Student: The target is the J domain of the DnaJ homolog XDJ1 from Saccharomyces cerevisiae: GDRLYDVLGVTRDATVQEIKTAYRKLALKHHPDKYVDQDSKEVNEIKFKEITAAYEILSDPEKKSHYDLYGDD

The starting design is an 89-residue minibinder: SELERELMLFIKLLSEEAQKGILKLVARAGNEDDAEKVRKIAKEEAGKYDEDDRELFLIIFKVLTKATGGSPKKGVQLMARLYREIEAQ

This is the structural model for those sequences.
């Protein structure tokens, strides 16, 4: 049940602010526009989409509550 | 749109100071047709912030410029529109 928290490198007990801080750090690191090399852009785009999908759920109170209760189903 | 929703998440990641910087950017460059001058103004505004805010601000600007067909002026206008939508919530 902790998959999205693990994606962002935080624990399930993380506050909203801690989740935001973790996503900001990862997004800056993995945004494909930081890379010129095509292989690097592709690898980082995959990671970027993964962290963004996790943050989209965990930053929305309704989606976070659902995930916290039911996990991935 | 999915891209606009994603970018609104990004804008919310900026400090309050850097978010208000979006309004300063559009005031200075929202009617500027010279693309290189708009890019210079965006770098100047971003330069007022710490390293992380600066990088994030410029990523948002770059992505929105691409989304508007490579027009930095239209990118700045869209950036400000998205910020105003966040404020209206």
């Amino acid at each position: 049940g902790d998959r999205l928290y693990d994606v962002l490198g935080v624990t399930r007990d993380a506050t909203v602010q801690e989740i935001k801080t973790a996503y900001r750090k990862l997004a800056l690191k993995h945004h494909p526009d930081k890379y010129v090399d095509q292989d690097s852009k592709e690898v980082n785009e995959i990671k970027f989409k993964e962290i963004t999908a996790a943050y989209e759920i965990l930053s929305d109170p309704e989606k976070k509550s659902h995930y916290d209760l039911y996990g991935d189903d | 749109s999915e891209l606009e929703r994603e970018l609104m998440l990004f804008i919310k990641l900026l400090s309050e100071e850097a978010q208000k910087g979006i309004l300063k950017l559009v005031a200075r460059a929202g009617n500027e047709d010279d693309a290189e001058k708009v890019r210079k103004i965006a770098k100047e505004e971003a330069g007022k912030y710490d390293e992380d805010d600066r990088e994030l601000f410029l990523i948002i600007f770059k992505v929105l410029t691409k989304a508007t067909g490579g027009s930095p002026k239209k990118g700045v206008q869209l950036m400000a529109r998205l910020y105003r939508e966040i404020e209206a919530q």

Where do they meet?

Tutor: All structures and binding effects here are predicted, not measured. Binder helix 1 lays Leu9, Phe10 and Leu13 across a patch that includes target Tyr23, Phe48 and Tyr55, while helix 4 covers target Leu28 and His31. Salt bridges link binder Arg5 to target Glu56, binder Asp50 and Asp53 to target Arg24, binder Glu55 to target Lys34, and binder Lys66 to target Asp33. Each trial mutates the running best, and only improvements carry forward.

Student: What happens with Leu13Phe and Ser15Arg?

Tutor: Predicted affinity falls sharply. Binder Leu13 nestles among target Lys20, Tyr23, Arg24 and Tyr55, while Ser15, in a binder loop, only grazes Arg24. The variant cannot be placed reliably. The ring may crowd the site, or the new arginine may repel Arg24.

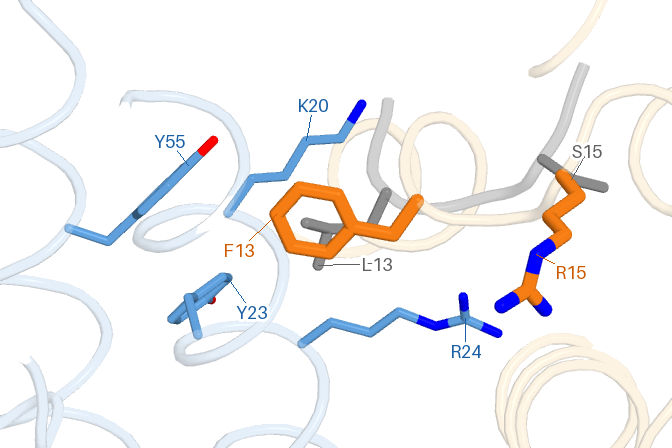
Leu13Phe and Ser15Arg beside target Lys20, Tyr23, Arg24 and Tyr55, with old side chains gray, new ones orange and target residues blue. Each close-up shows one of several predicted models, with close polar atoms joined by dashes; the description keeps to bonds found in a majority of the models.

Student: And Glu6Arg, in helix 1?

Tutor: Predicted affinity decreases. The glutamate brushes target Phe48, whereas the arginine forms a salt bridge with target Glu56. That apparent gain does not explain the result.

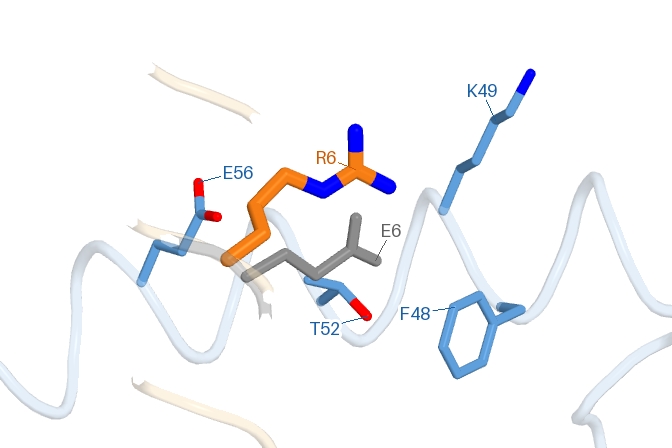
Glu6Arg with target Phe48, Lys49, Thr52 and Glu56.

Student: What about Glu55Met with Ile59Val, in helix 4?

Tutor: The pair is predicted to destabilize the complex greatly. Binder Glu55 lies against target Leu28 and pairs with Lys34, and binder Ile59 rests on target His31. The new arrangement is uncertain, but methionine cannot form the salt bridge and valine has less reach, so either could contribute.

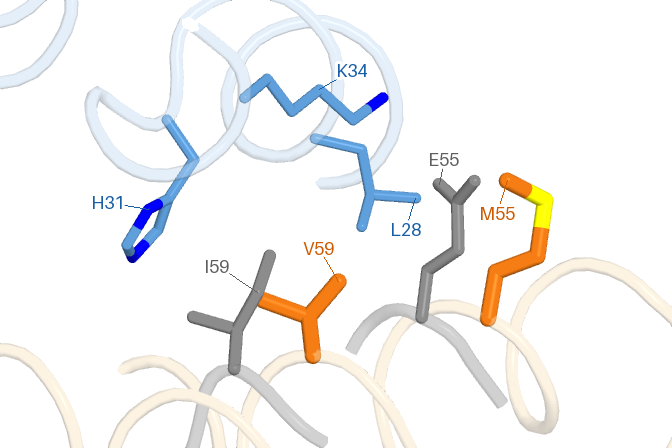
Glu55Met and Ile59Val with target Leu28, His31 and Lys34.

Student: How do Arg5Asn and Glu6Thr fare?

Tutor: This variant is expected to be a much weaker binder, and it has no dependable modelled position. Neutral asparagine cannot replace the salt bridge from binder Arg5 to target Glu56. Both new residues also tend to suit helices less well, which might unsettle helix 1.

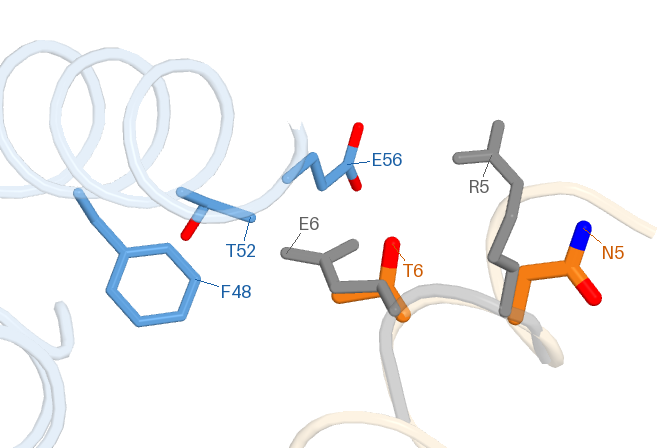
Arg5Asn and Glu6Thr with target Phe48, Thr52 and Glu56.

Student: What do Asp50Tyr and Asp52Gln do?

Tutor: Predicted affinity falls. In the binder's loop, Tyr50 gives up the salt bridge to target Arg24 and finds no lasting partner. Binder residue 52 shifts from target Leu28 to touch and hydrogen-bond with Arg24, perhaps a poor substitute for a charge pair. Elsewhere, binder Lys12 loses its backbone hydrogen bond to target Lys20, and binder Lys66 leans on target Asp33 but nears the like-charged target Lys41.

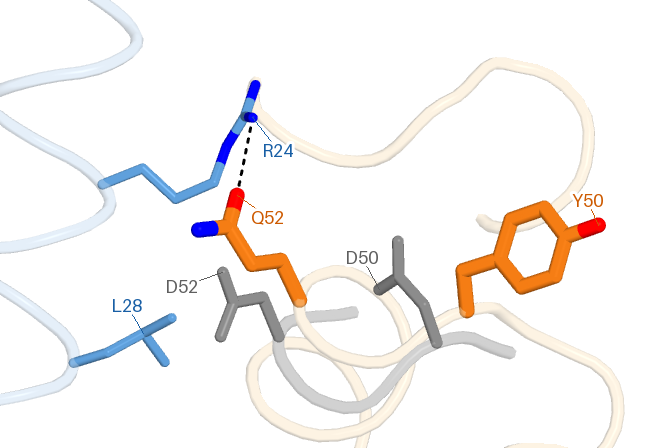
Asp50Tyr and Asp52Gln with target Arg24 and Leu28.

Student: Suppose Glu6Arg comes with Phe10Met?

Tutor: Predicted affinity decreases. Binder Phe10 contacts target Tyr23, Ala27, His31 and Phe48, but the variant's placement is too uncertain to say what methionine does. Since Glu6Arg is unfavorable alone, the decrease cannot be pinned on Phe10Met.

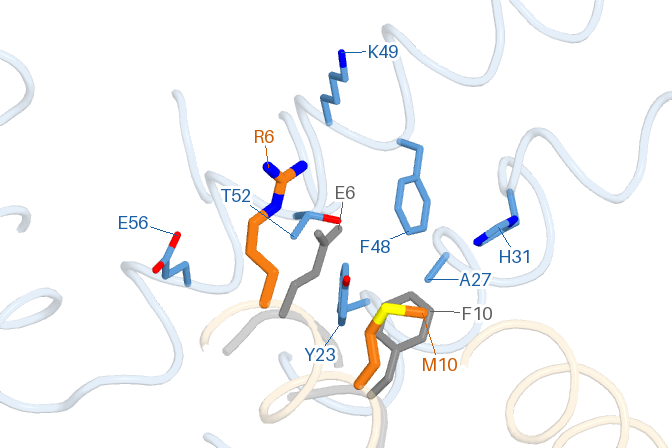
Glu6Arg and Phe10Met with target residues including Tyr23, His31, Phe48 and Glu56.

Student: What about Lys66Arg, in helix 4?

Tutor: Predicted affinity rises, and this becomes the running best. Both side chains form a salt bridge with target Asp33. Arginine's flat guanidinium group can offer a carboxylate paired hydrogen bonds, so it may make a better version of the same interaction.

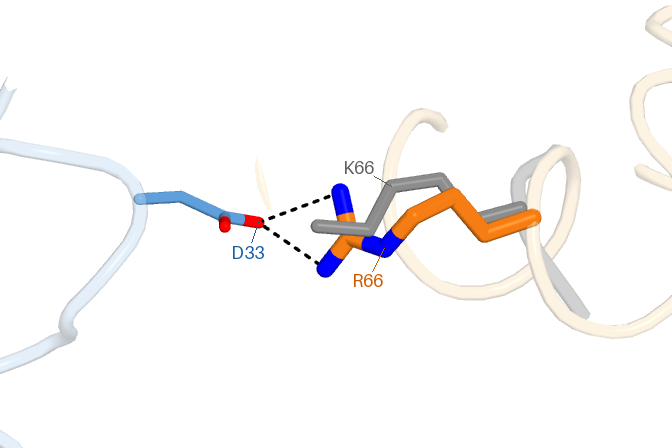
Lys66Arg with target Asp33.

Student: And Val63Leu with Arg66Asn?

Tutor: Predicted affinity falls steeply. Binder residue 63, previously just within reach of target His31 and Asp33, now sits against His31, and binder Leu9 trades target Glu56 for Tyr23. Short, neutral Asn66 loses the bridge to Asp33. That loss is a plausible cause, though the trial does not isolate it.

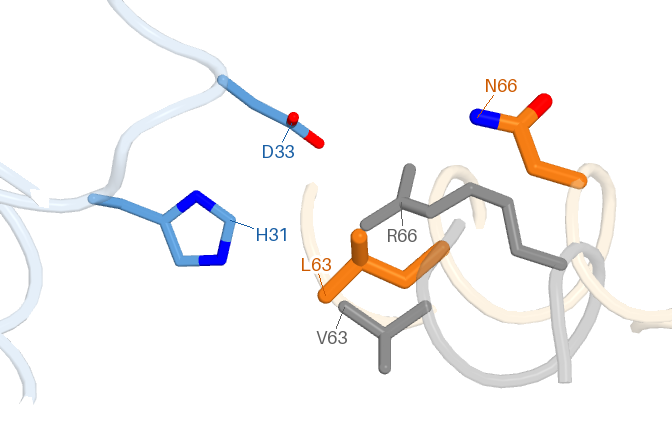
Val63Leu and Arg66Asn with target His31 and Asp33.

Student: How does Leu9Phe compare?

Tutor: It is expected to be a much weaker binder. In the running best, Leu9 lies against target Glu56, while phenylalanine meets target Tyr23 and Tyr55 instead. Aromatic neighbors can be attractive, but the larger ring may disturb how helix 1 sits.

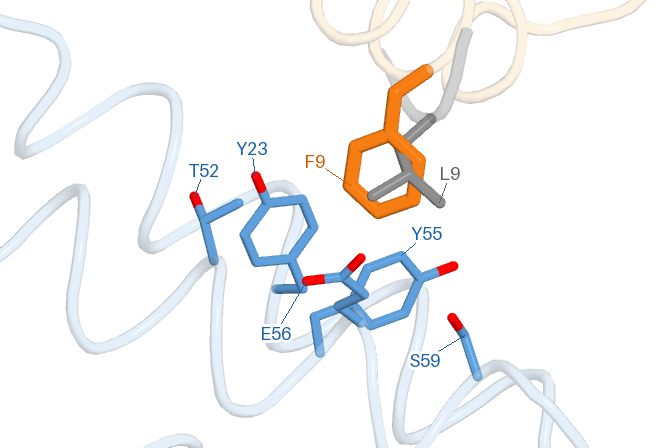
Leu9Phe with target Tyr23, Thr52, Tyr55, Glu56 and Ser59.

Student: What does Phe10Val do?

Tutor: It is predicted to destabilize the complex. Valine keeps none of the ring's contacts with target Tyr23, Ala27, His31 and Phe48. Binder Leu9 also loses target Glu56, and binder Lys12 and Leu13 lose contacts with target Lys20. Binder Glu6 gains a hydrogen bond to target His31 but approaches the like-charged Asp33, whose backbone now hydrogen-bonds with binder Lys62. A short, beta-branched residue may let the helix shift.

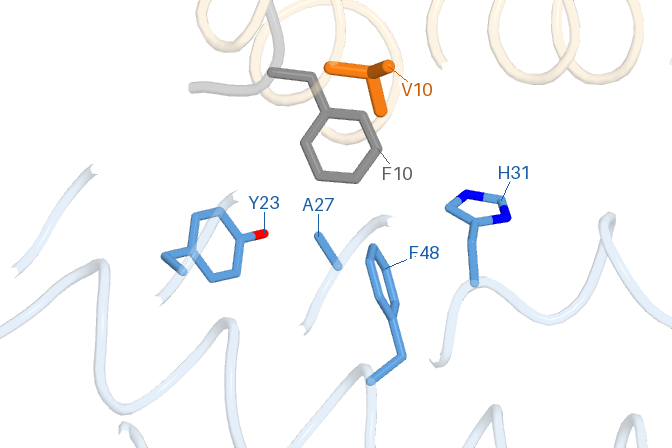
Phe10Val with target Tyr23, Ala27, His31 and Phe48.

Student: What about Leu13Tyr with Glu55Ile?

Tutor: Predicted affinity decreases greatly, with no trustworthy geometry to inspect. Tyrosine may be too bulky for leucine's place among target Lys20, Tyr23, Arg24 and Tyr55, and isoleucine cannot keep the glutamate's salt bridge to target Lys34. Either could be responsible.

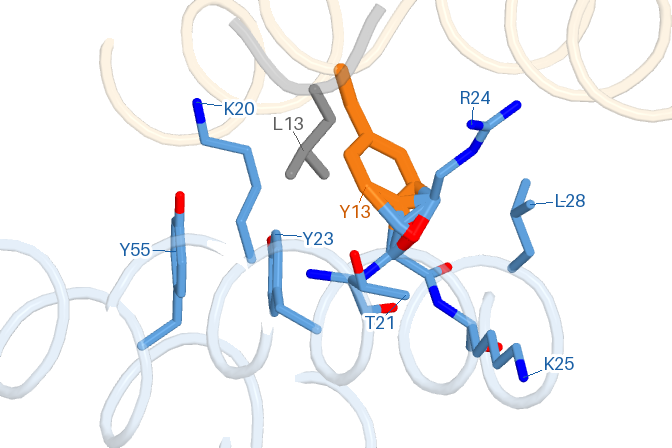
Leu13Tyr with target residues including Lys20, Tyr23, Arg24 and Tyr55.

Student: And Lys12Trp, in helix 1?

Tutor: Predicted affinity falls a long way. Tryptophan rests against target Lys20, replacing the backbone hydrogen bond. Binder Leu9 loses target Glu56 and binder Leu13 loses target Tyr55, suggesting that the large indole displaces its neighbors.

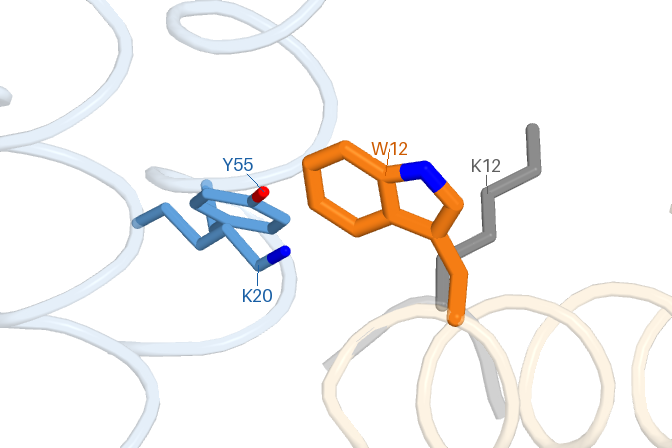
Lys12Trp with target Lys20 and Tyr55.

Student: How do Phe10Tyr and Lys62Arg fare?

Tutor: Together they are predicted to destabilize the complex severely. Tyrosine keeps target His31 and Phe48 but loses Tyr23 and Ala27. On binder helix 4, residue 62 goes from a glancing contact with target Asp33 to a salt bridge. The tyrosine hydroxyl may fit poorly in a largely nonpolar spot, although the two effects cannot be separated.

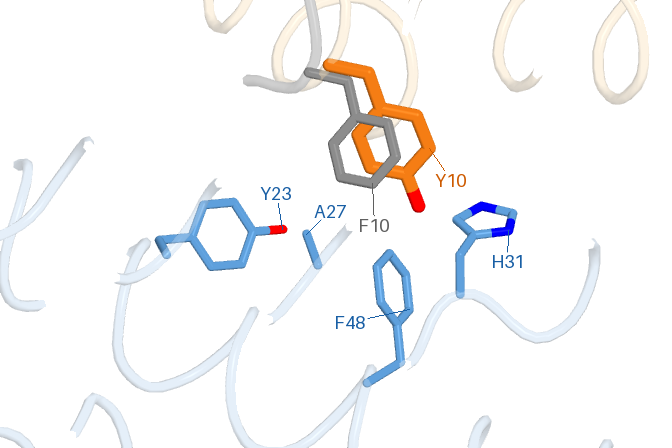
Phe10Tyr with target Tyr23, Ala27, His31 and Phe48.

Student: What happens with Phe10Leu and Arg54Ala?

Tutor: Predicted affinity increases greatly, and both join the running best. Leucine keeps target Tyr23 and Phe48 while releasing Ala27 and His31, and binder Glu55 gains close contact with target Leu28 and Lys34. Binder residue 54, in helix 4, has no persistent target contact before or after. Leucine may let the helices settle better, or alanine may favor the helix, but neither can take sole credit.

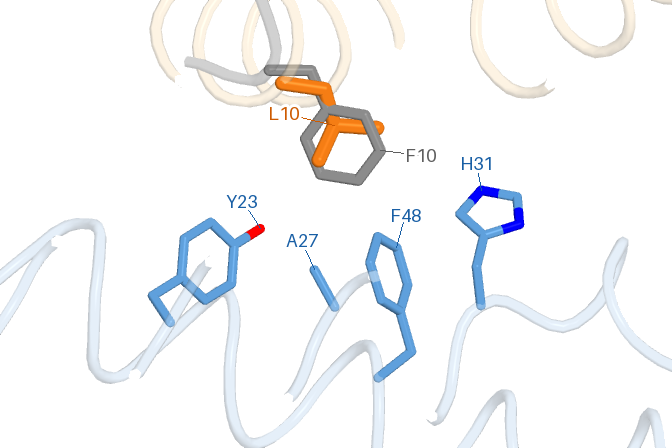
Phe10Leu with target Tyr23, Ala27, His31 and Phe48.

Student: What about Glu6Gln?

Tutor: The variant is expected to be a weaker binder. In the running best, Glu6 now lies against target Phe48 and forms a salt bridge with target Lys49. Glutamine exchanges both for contact with target Thr52. The side chains are similar in size, so the negative charge probably matters.

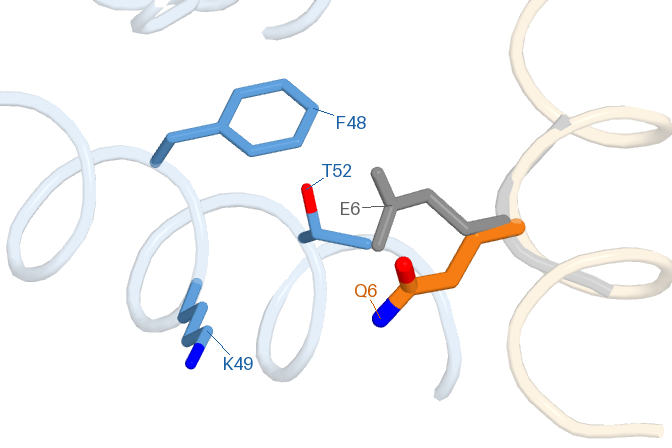
Glu6Gln with target Phe48, Lys49 and Thr52.

Student: And Leu64Ala, in helix 4?

Tutor: It is predicted to stabilize the complex and enters the running best. Neither side chain steadily touches the target. Elsewhere, binder Glu6 gains a hydrogen bond to target His31, binder Lys62 settles against target Asp33, and binder Leu10 loses target Phe48. The effect is presumably indirect, and these contacts do not fully explain it.

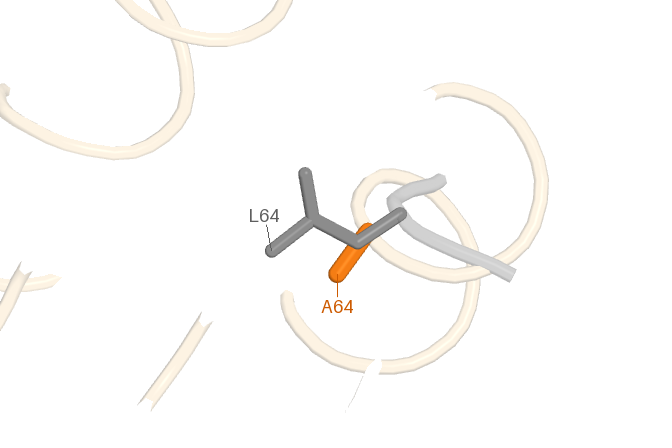
Leu64Ala, with no target residue near enough to be drawn.

Student: What does Glu55Arg do?

Tutor: Predicted affinity falls sharply. Arginine still touches target Leu28, but the salt bridge to target Lys34 gives way to two positive charges close together. Binder Ile59 also loses its contact with Lys34. Repulsion in place of attraction is the likely reason.

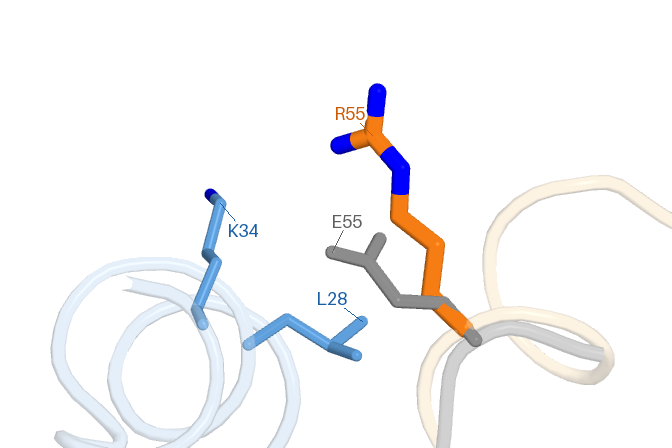
Glu55Arg with target Leu28 and Lys34.

Student: Which design is best overall?

Tutor: The one carrying Phe10Leu, Arg54Ala, Leu64Ala and Lys66Arg, which is expected to be a much stronger binder than the start: SELERELMLLIKLLSEEAQKGILKLVARAGNEDDAEKVRKIAKEEAGKYDEDDAELFLIIFKVATRATGGSPKKGVQLMARLYREIEAQ

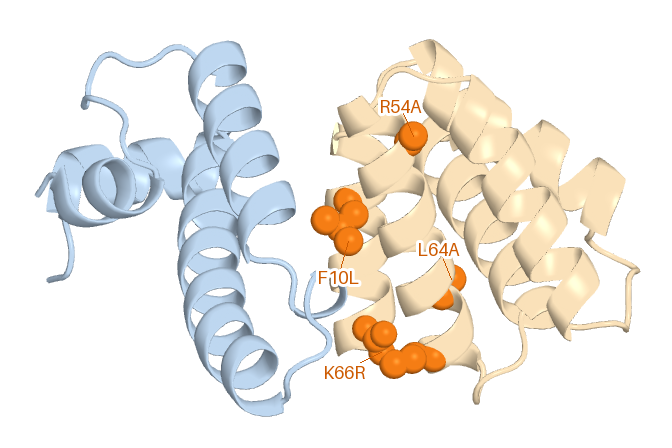
The whole final complex, with the target pale blue, the binder pale orange and side chains that differ from the start as orange spheres.

Student: So what does this target want from a binder?

Tutor: The predictions favor medium-sized aliphatic side chains bordered by complementary charges. On binder helix 1, Leu9 meets target Tyr55 and Glu56, Leu13 meets target Lys20, Tyr23 and Arg24, and Lys12 makes a backbone hydrogen bond to target Lys20. Glutamate is preferred at binder position 6, beside target His31 and Phe48.

On helix 4, binder Asp52, Glu55 and Leu56 cover target Leu28, and binder Ile59 covers target His31 and Lys34. Binder Asp53 pairs with target Arg24, Glu55 with target Lys34, and Arg66 with target Asp33, where arginine outdoes lysine. The predictions also favor binder Ala64, and Leu10 together with Ala54, although none is a steady contact in the final complex.

They disfavor large aromatics at binder positions 9 and 12, valine at 10, glutamine or arginine at 6, and charge reversal at 55. Paired mutations suggest, less firmly, avoiding aromatics at 13, tyrosine at 10, and loss of charge at 5, 50, 55 or 66. An added contact is not enough by itself, since several variants gain one while their predicted affinity falls.